# Interface mutations in a minibinder against the nitrite reductase small subunit

The target is the small subunit of nitrite reductase (NADH) from Actinomycetes.

Target sequence: MHTAEIQLAHQGAWHTVCRYGDLLPGRGVAVLLDGEQIALFRDRAGGLYAVQNYDPFSDAYVLSRGITGSRGEVPVVFSPMYKQAFDLRTGSCLDEETAPDGTPARLLVWPVRVAPPAAR

Starting binder sequence: SLLEDFISLLYEIVELAEEINSPLDAPIYKTKVSRIEDSEVKSIELDEDNVVILDLIDKDGEDFVNDITLDDVEEVREELKLKKKLGISQ

This is the structural model for those sequences.
């Protein structure tokens, strides 16, 4: 499992971006895919998530360095700079409706998977 | 205690990051310390994968859990020690 490939869906195709062993609970990984800086996470239940690395509240590309955890059954990442929690499944901020720039406080998210075994 | 040891590790990182003028590690780790200090700690555990699991209640009474991979925090400390030793600032 630790050598299994992690893939992101982008522009109609799956792209390998890291290995499963690169992700641990509380350890995000930032990757670059077609100019997008993306933060990848794995929770303690084995859930995989990909959100934008840009934190609109701190104006910095830091979410991969955030603390992961939960609020109830919602898997979250907390901004490492401030207090905001983001739902890892949807990108929605749990604490505030609007980012400082006036846009909705919602991260871009990408579908993510463990690469399927090779076809036989 | 595990909590005291973990907080001490975080404080060491803050001090190191400030000494080398790290623009990200200093504020990031100050924020991690303040989350703990501004919260009521219900429990702290270390699981078999060296993940620190902090169950906290914030000032508004909200429960939240923080998962922190201890090995990554220790790697940050060692990287900052090396930067200080070599005279490199962030």

All structures and binding effects here come from computation, and none has been measured.

## Helix 2 and the binder's strands

Introduced into the starting design, I28->K produces a predicted loss in binding. In binder helix 2, I28 rests against target R65, P80 and M81. Lysine would bring a positive charge to a largely nonpolar patch beside an arginine, a plausible cost, though this candidate cannot be placed reliably on the target.

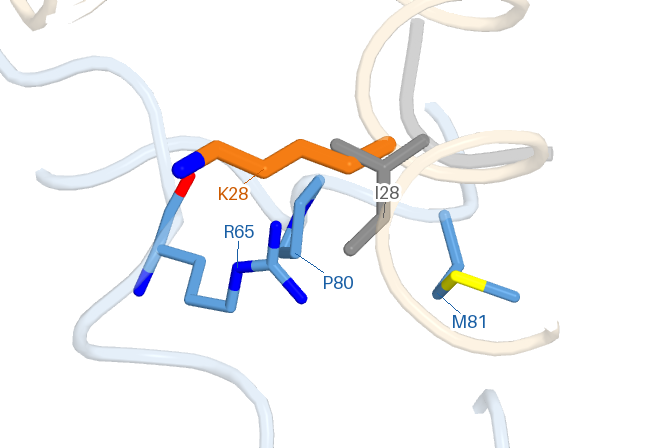
Binder I28->K laid onto the earlier pose, with the old side chain gray, the new one orange, and target R65, P80 and M81 blue. In every panel, a dashed line is a polar contact in that particular model; the text follows the consensus of the predictions, so the two can differ.

When R35->D and I68->W are introduced, the modelled complex is weaker. Binder R35, in helix 2, lies against target F78 and K83 and hydrogen-bonds to the backbone of Y82 and K83. Binder I68, in strand 3, meets target I67. The new binding mode is uncertain, and neither mutation can be blamed alone.

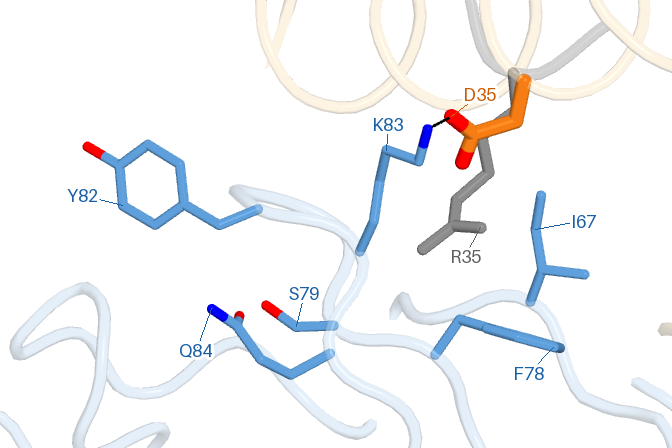
Binder R35->D near target I67, F78, Y82 and K83.

The I53->E mutation compromises predicted affinity. Binder I53, in strand 2, leans on target R44. Glutamate could in principle pair with that arginine, but no dependable pose emerges. Nonpolar contact with the arginine's side chain may matter more here than an opposite charge.

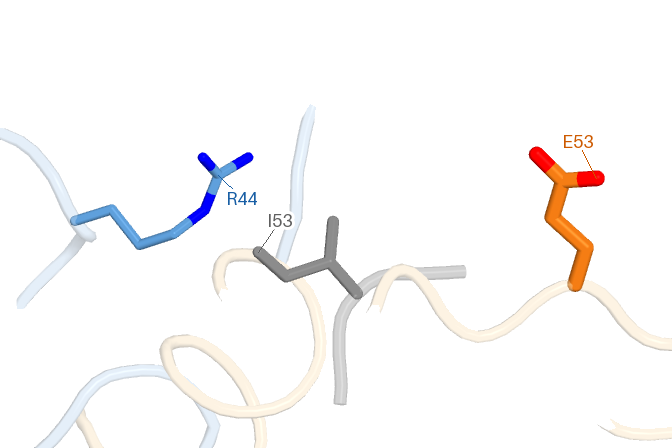
Binder I53->E laid onto the earlier pose beside target R44.

Together, V51->S and D58->E produce a large predicted loss in binding. In binder strand 2, V51 sits against target P25, while D58 only grazes target R71. Losing the nonpolar contact with proline is a possible cause, but the mutations are not separated and the new pose is unresolved. The starting design remains the running best.

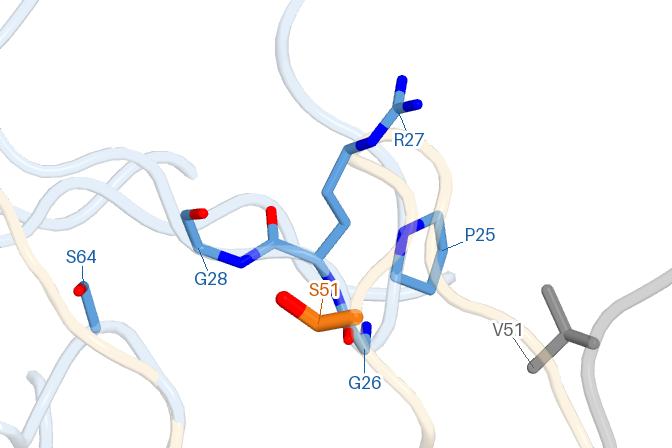
Binder V51->S laid onto the earlier pose near target P25, G26 and R27.

When R35->M is introduced, the modelled complex is much tighter. Methionine gives up arginine's hydrogen bonds to the target backbone, keeps contact with target F78 and K83, and reaches I67. Target K83 also gains packing from binder T31, a hydrogen bond from S34 and a salt bridge from D38. Binder I28, K32 and I68 lose contacts with target M81, R65 and I67, respectively. A neutral, flexible side chain probably suits this hydrophobic patch and removes repulsion from the target lysine. R35->M is carried forward.

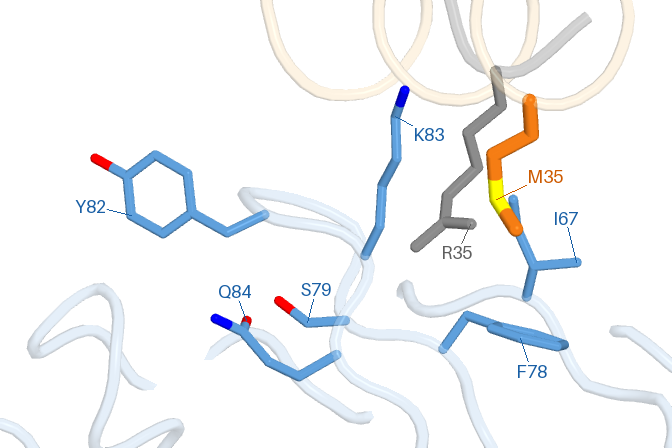
Binder R35->M among target I67, F78, Y82 and K83.

## Helix 2 against target R65 and M81

The P27->W and I28->W mutations severely compromise predicted affinity. Before the change, binder P27 touches target M81, and binder I28 touches target R65 and P80. Afterwards, binder W27 covers target R65, P80 and M81, while binder W28 meets target R27, R65 and I67. The pose shifts and binder F64 gains contacts, but binder D25 loses its salt bridge and T31 its hydrogen bonds to the target backbone. The combined bulk seems to displace the helix.

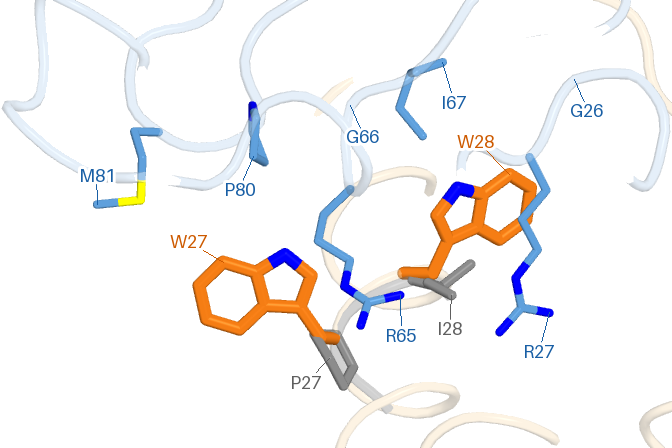
Binder P27->W and I28->W near target R27, R65, I67, P80 and M81, with the old binder laid onto the new pose.

Introduced into the running best, D25->A produces a computed loss in binding. Binder D25 forms a salt bridge with target R65, whereas alanine makes no lasting contact. This suggests that the arginine benefits from a polar partner.

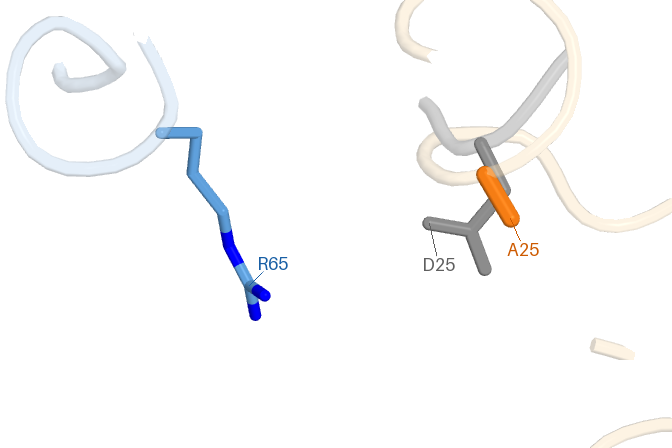
Binder D25->A beside target R65.

When K32->T and I68->V are introduced, the predicted complex is much weaker. Both shorter side chains retreat from target I67: binder position 32 goes from packing to a glancing touch, and position 68 loses an already marginal contact. Binder P27 and T31 also lose contacts with target M81. Reach toward target I67 may matter, though the individual effects are unknown.

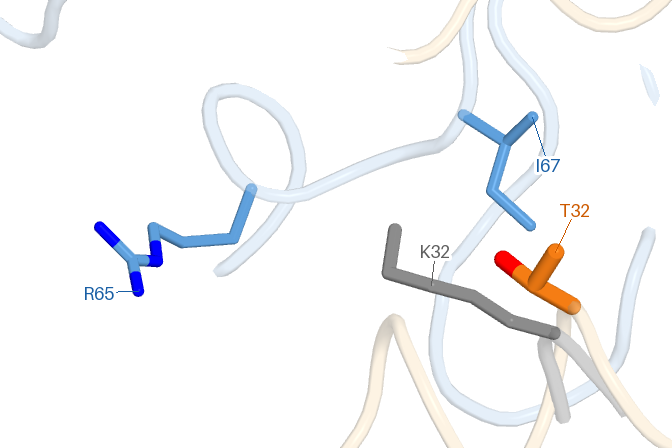
Binder K32->T near target R65 and I67.

The L24->Q and T31->L mutations sharply reduce predicted affinity. Binder position 24 only skims the target in either form. Binder T31 hydrogen-bonds to the backbone of target P80 and M81. Leucine still packs against that loop but has no hydroxyl, a likely cost that this pair does not isolate.

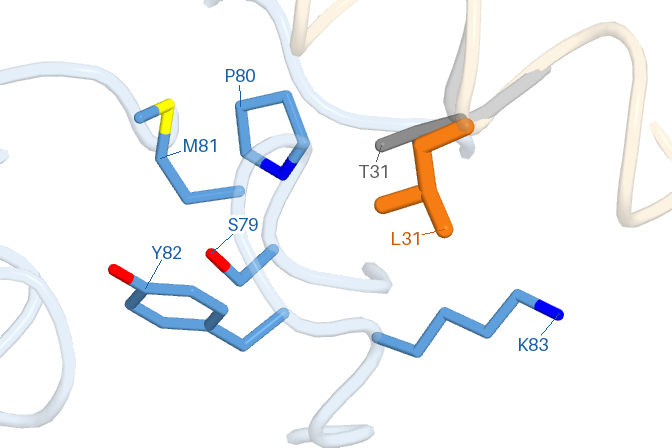
Binder T31->L against target P80, M81 and K83.

## Helix 3, strand 3 and the edge of helix 2

Introduced together, D72->P and E75->A produce a large predicted loss in binding. In binder helix 3, D72 packs and forms a salt bridge with target R27. Proline does neither, and binder position 75 has no stable contact before or after. Binder F64, N66 and D67 also lose packing, although L24 and I68 gain some. Proline may distort the helix and disturb the neighbouring strand.

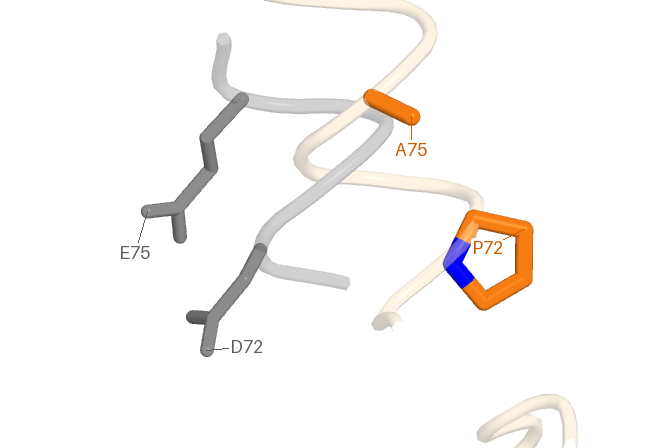
Binder D72->P and E75->A, with the old binder laid onto the new pose and no target residue near enough to draw.

When L24->V and F64->L are introduced, the modelled complex is much weaker. Binder position 24 still brushes target V62 and R65, and binder position 64 still contacts target F78. Binder T31 loses its hydrogen bond to target M81. An aromatic partner may suit target F78 better, but these modest changes do not explain the size of the drop.

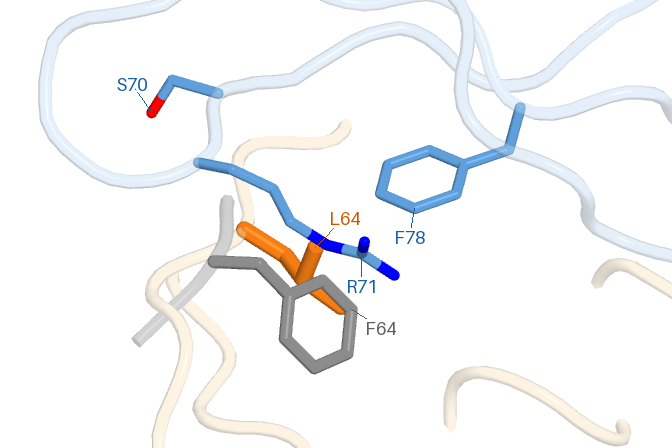
Binder F64->L near target S70, R71 and F78.

The Y29->R mutation severely compromises predicted affinity. Binder Y29, in helix 2, makes only slight contact with target R65, and the mutant has no trustworthy pose. Repulsion between the arginines or a disturbed binder fold could be responsible, but the contacts cannot tell.

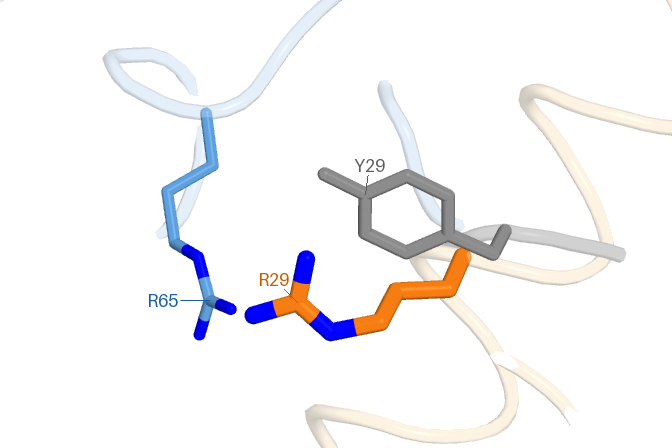
Binder Y29->R beside target R65.

Introduced into the running best, V65->Q produces a large computed loss in binding. Binder position 65 keeps its backbone pairing with target S70, and glutamine adds a hydrogen bond to target R44. Other contacts appear, including a salt bridge from binder D58 to target R71, while binder T69 loses its hydrogen bond to target P25. The contacts do not account for the loss, though valine's beta-branched shape may support the strand. The running best still carries only R35->M.

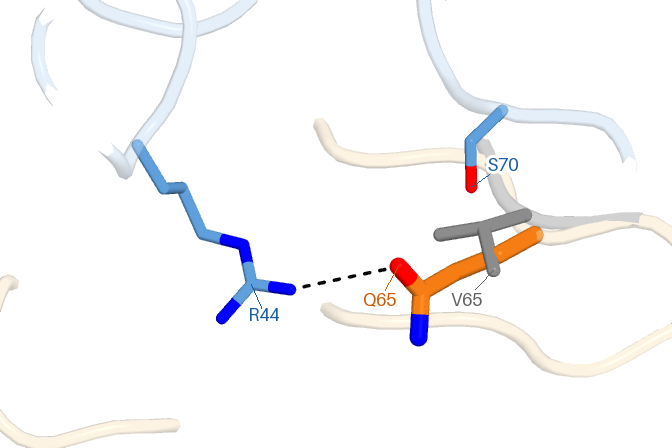
Binder V65->Q near target R44 and S70.

## Contacts along the target's loops

When P27->K and D72->A are introduced, the predicted complex is tighter. Binder K27 keeps proline's contact with target M81 and adds a hydrogen bond to its backbone. Binder A72 still touches target R27, without the salt bridge. Binder L24, K32 and I68 gain contacts with target M81, R65 and I67, respectively. Better seating of helix 2 may outweigh the lost charge pair, but the credit cannot be divided. Both mutations are carried forward.

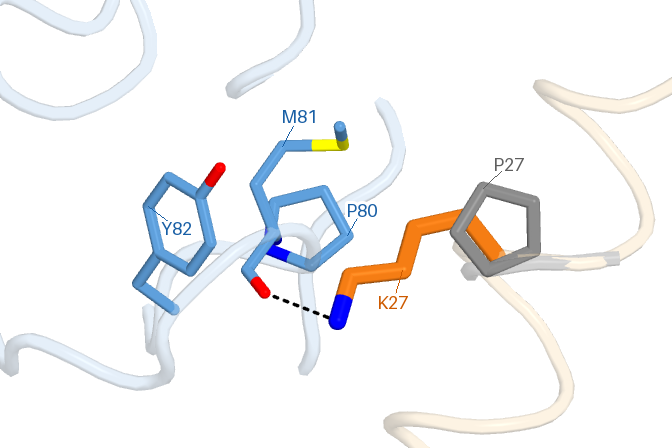
Binder P27->K near target P80, M81 and Y82.

The K27->F and M35->L mutations spare predicted affinity without improving it. Binder F27 retains packing with target M81 but loses the hydrogen bond. Binder L35 keeps target K83 and trades F78 for I67. Binder F64 gains packing as N66 and I68 lose it, so the changes may offset one another. Neither mutation is kept.

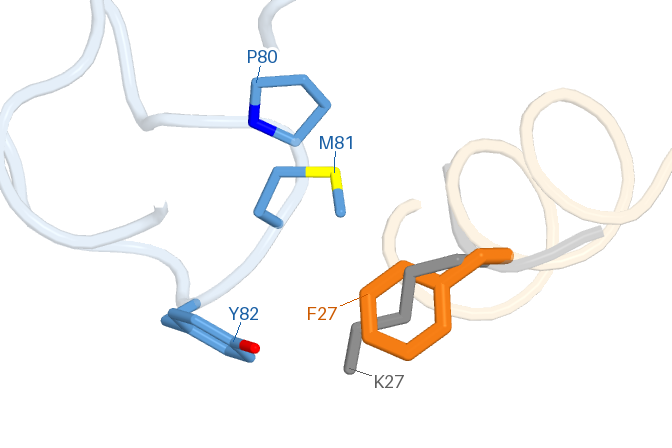
Binder K27->F near target P80, M81 and Y82.

Introduced into the running best, D25->N and V65->T produce essentially no net change in predicted binding. Binder N25 replaces the salt bridge to target R65 with a hydrogen bond, which alanine could not offer. Binder T65 keeps the backbone pairing with target S70 and adds hydrogen bonds to that residue. Unlike glutamine, threonine is beta-branched, which may explain the tolerance. The pair is not kept.

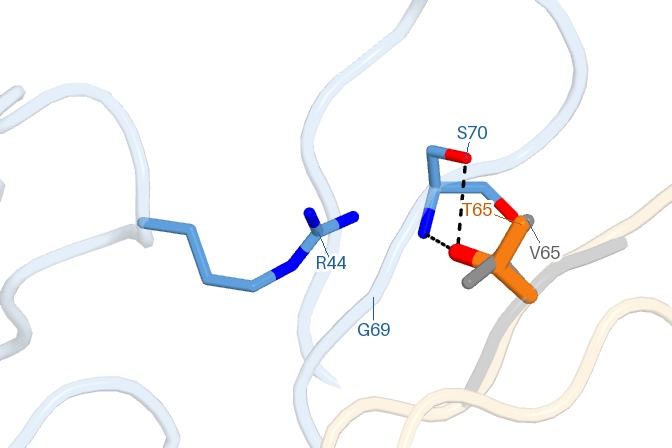
Binder V65->T near target R44, G69 and S70.

When D25->N and K32->H are introduced, the modelled complex is about as tight as before. Binder N25 again hydrogen-bonds to target R65. Binder H32 loses lysine's bond to the target R65 backbone but, unlike threonine, stays firmly against target I67, which may be enough. The running best is unchanged.

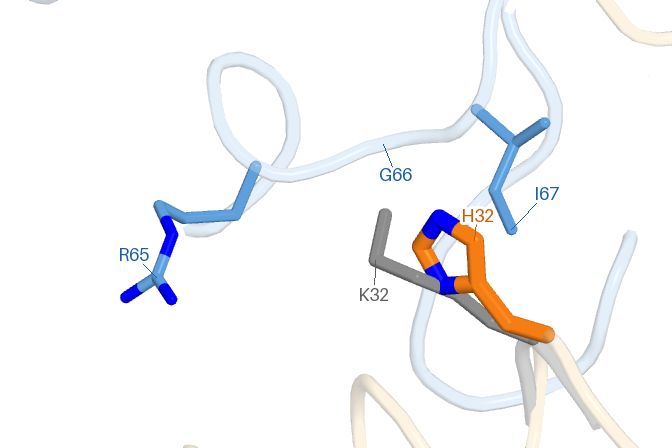
Binder K32->H near target R65, G66 and I67.

The K32->Y and T69->S mutations boost predicted affinity. Binder Y32 preserves lysine's contacts with target R65 and I67 and adds a hydrogen bond to the target G66 backbone. In binder strand 3, position 69 exchanges contacts with target L24 and P25 for packing and backbone pairing with G26. Either mutation could supply the gain, and both are carried forward.

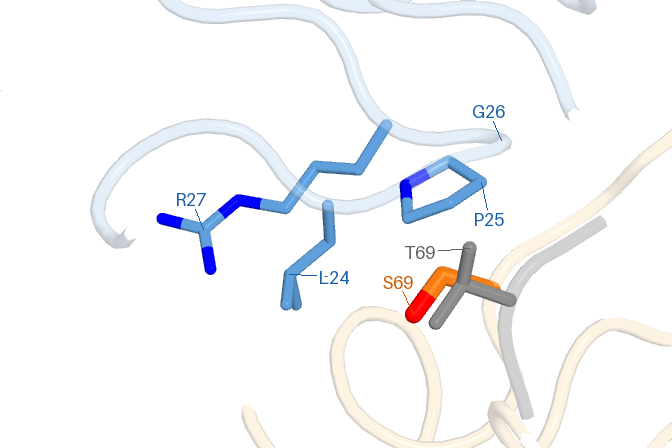
Binder T69->S near target L24, P25, G26 and R27.

## The whole interface

The best design overall carries P27->K, K32->Y, R35->M, T69->S and D72->A. It is predicted to bind much better than the starting design, and its interface is modelled with confidence.

Final binder sequence: SLLEDFISLLYEIVELAEEINSPLDAKIYKTYVSMIEDSEVKSIELDEDNVVILDLIDKDGEDFVNDISLDAVEEVREELKLKKKLGISQ

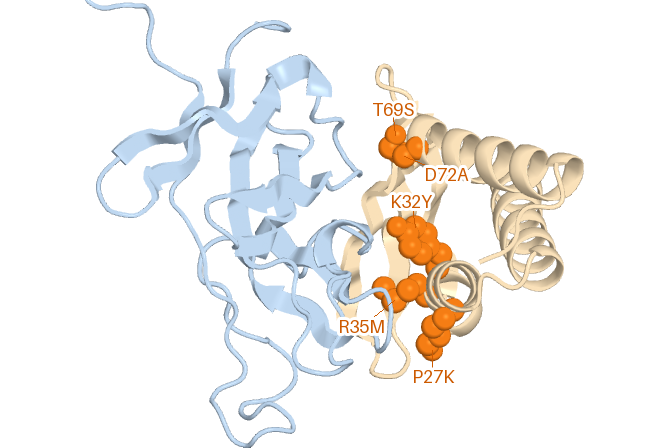
The final complex, with the target pale blue, the binder pale orange and side chains that differ from the start as orange spheres.

The predictions favor a helix that covers target I67, F78, P80 and M81 while hydrogen-bonding to the nearby backbone. The clearest preference is for a nonpolar side chain, methionine, at binder position 35. Elsewhere on that helix, they favor isoleucine at 28 and aspartate or asparagine at 25, facing target R65. Paired mutations also point to threonine at binder position 31, lysine at 27, and a side chain at 32, such as tyrosine, that reaches both target I67 and the adjacent backbone.

In the binder's strands, the predictions favor nonpolar residues at 51 and 53, probably an aromatic at 64, and a beta-branched residue at 65. Binder positions 65, 67 and 69 pair with the backbone of target S70, T68 and G26, and binder D67 forms a salt bridge with target R44.

The predictions disfavor positive charge at binder positions 28 and 29, glutamate at 53, glutamine at 65, paired tryptophans at 27 and 28, and probably proline at 72. Added contacts alone do not ensure better predicted binding, especially when they displace hydrogen bonds to the target's backbone.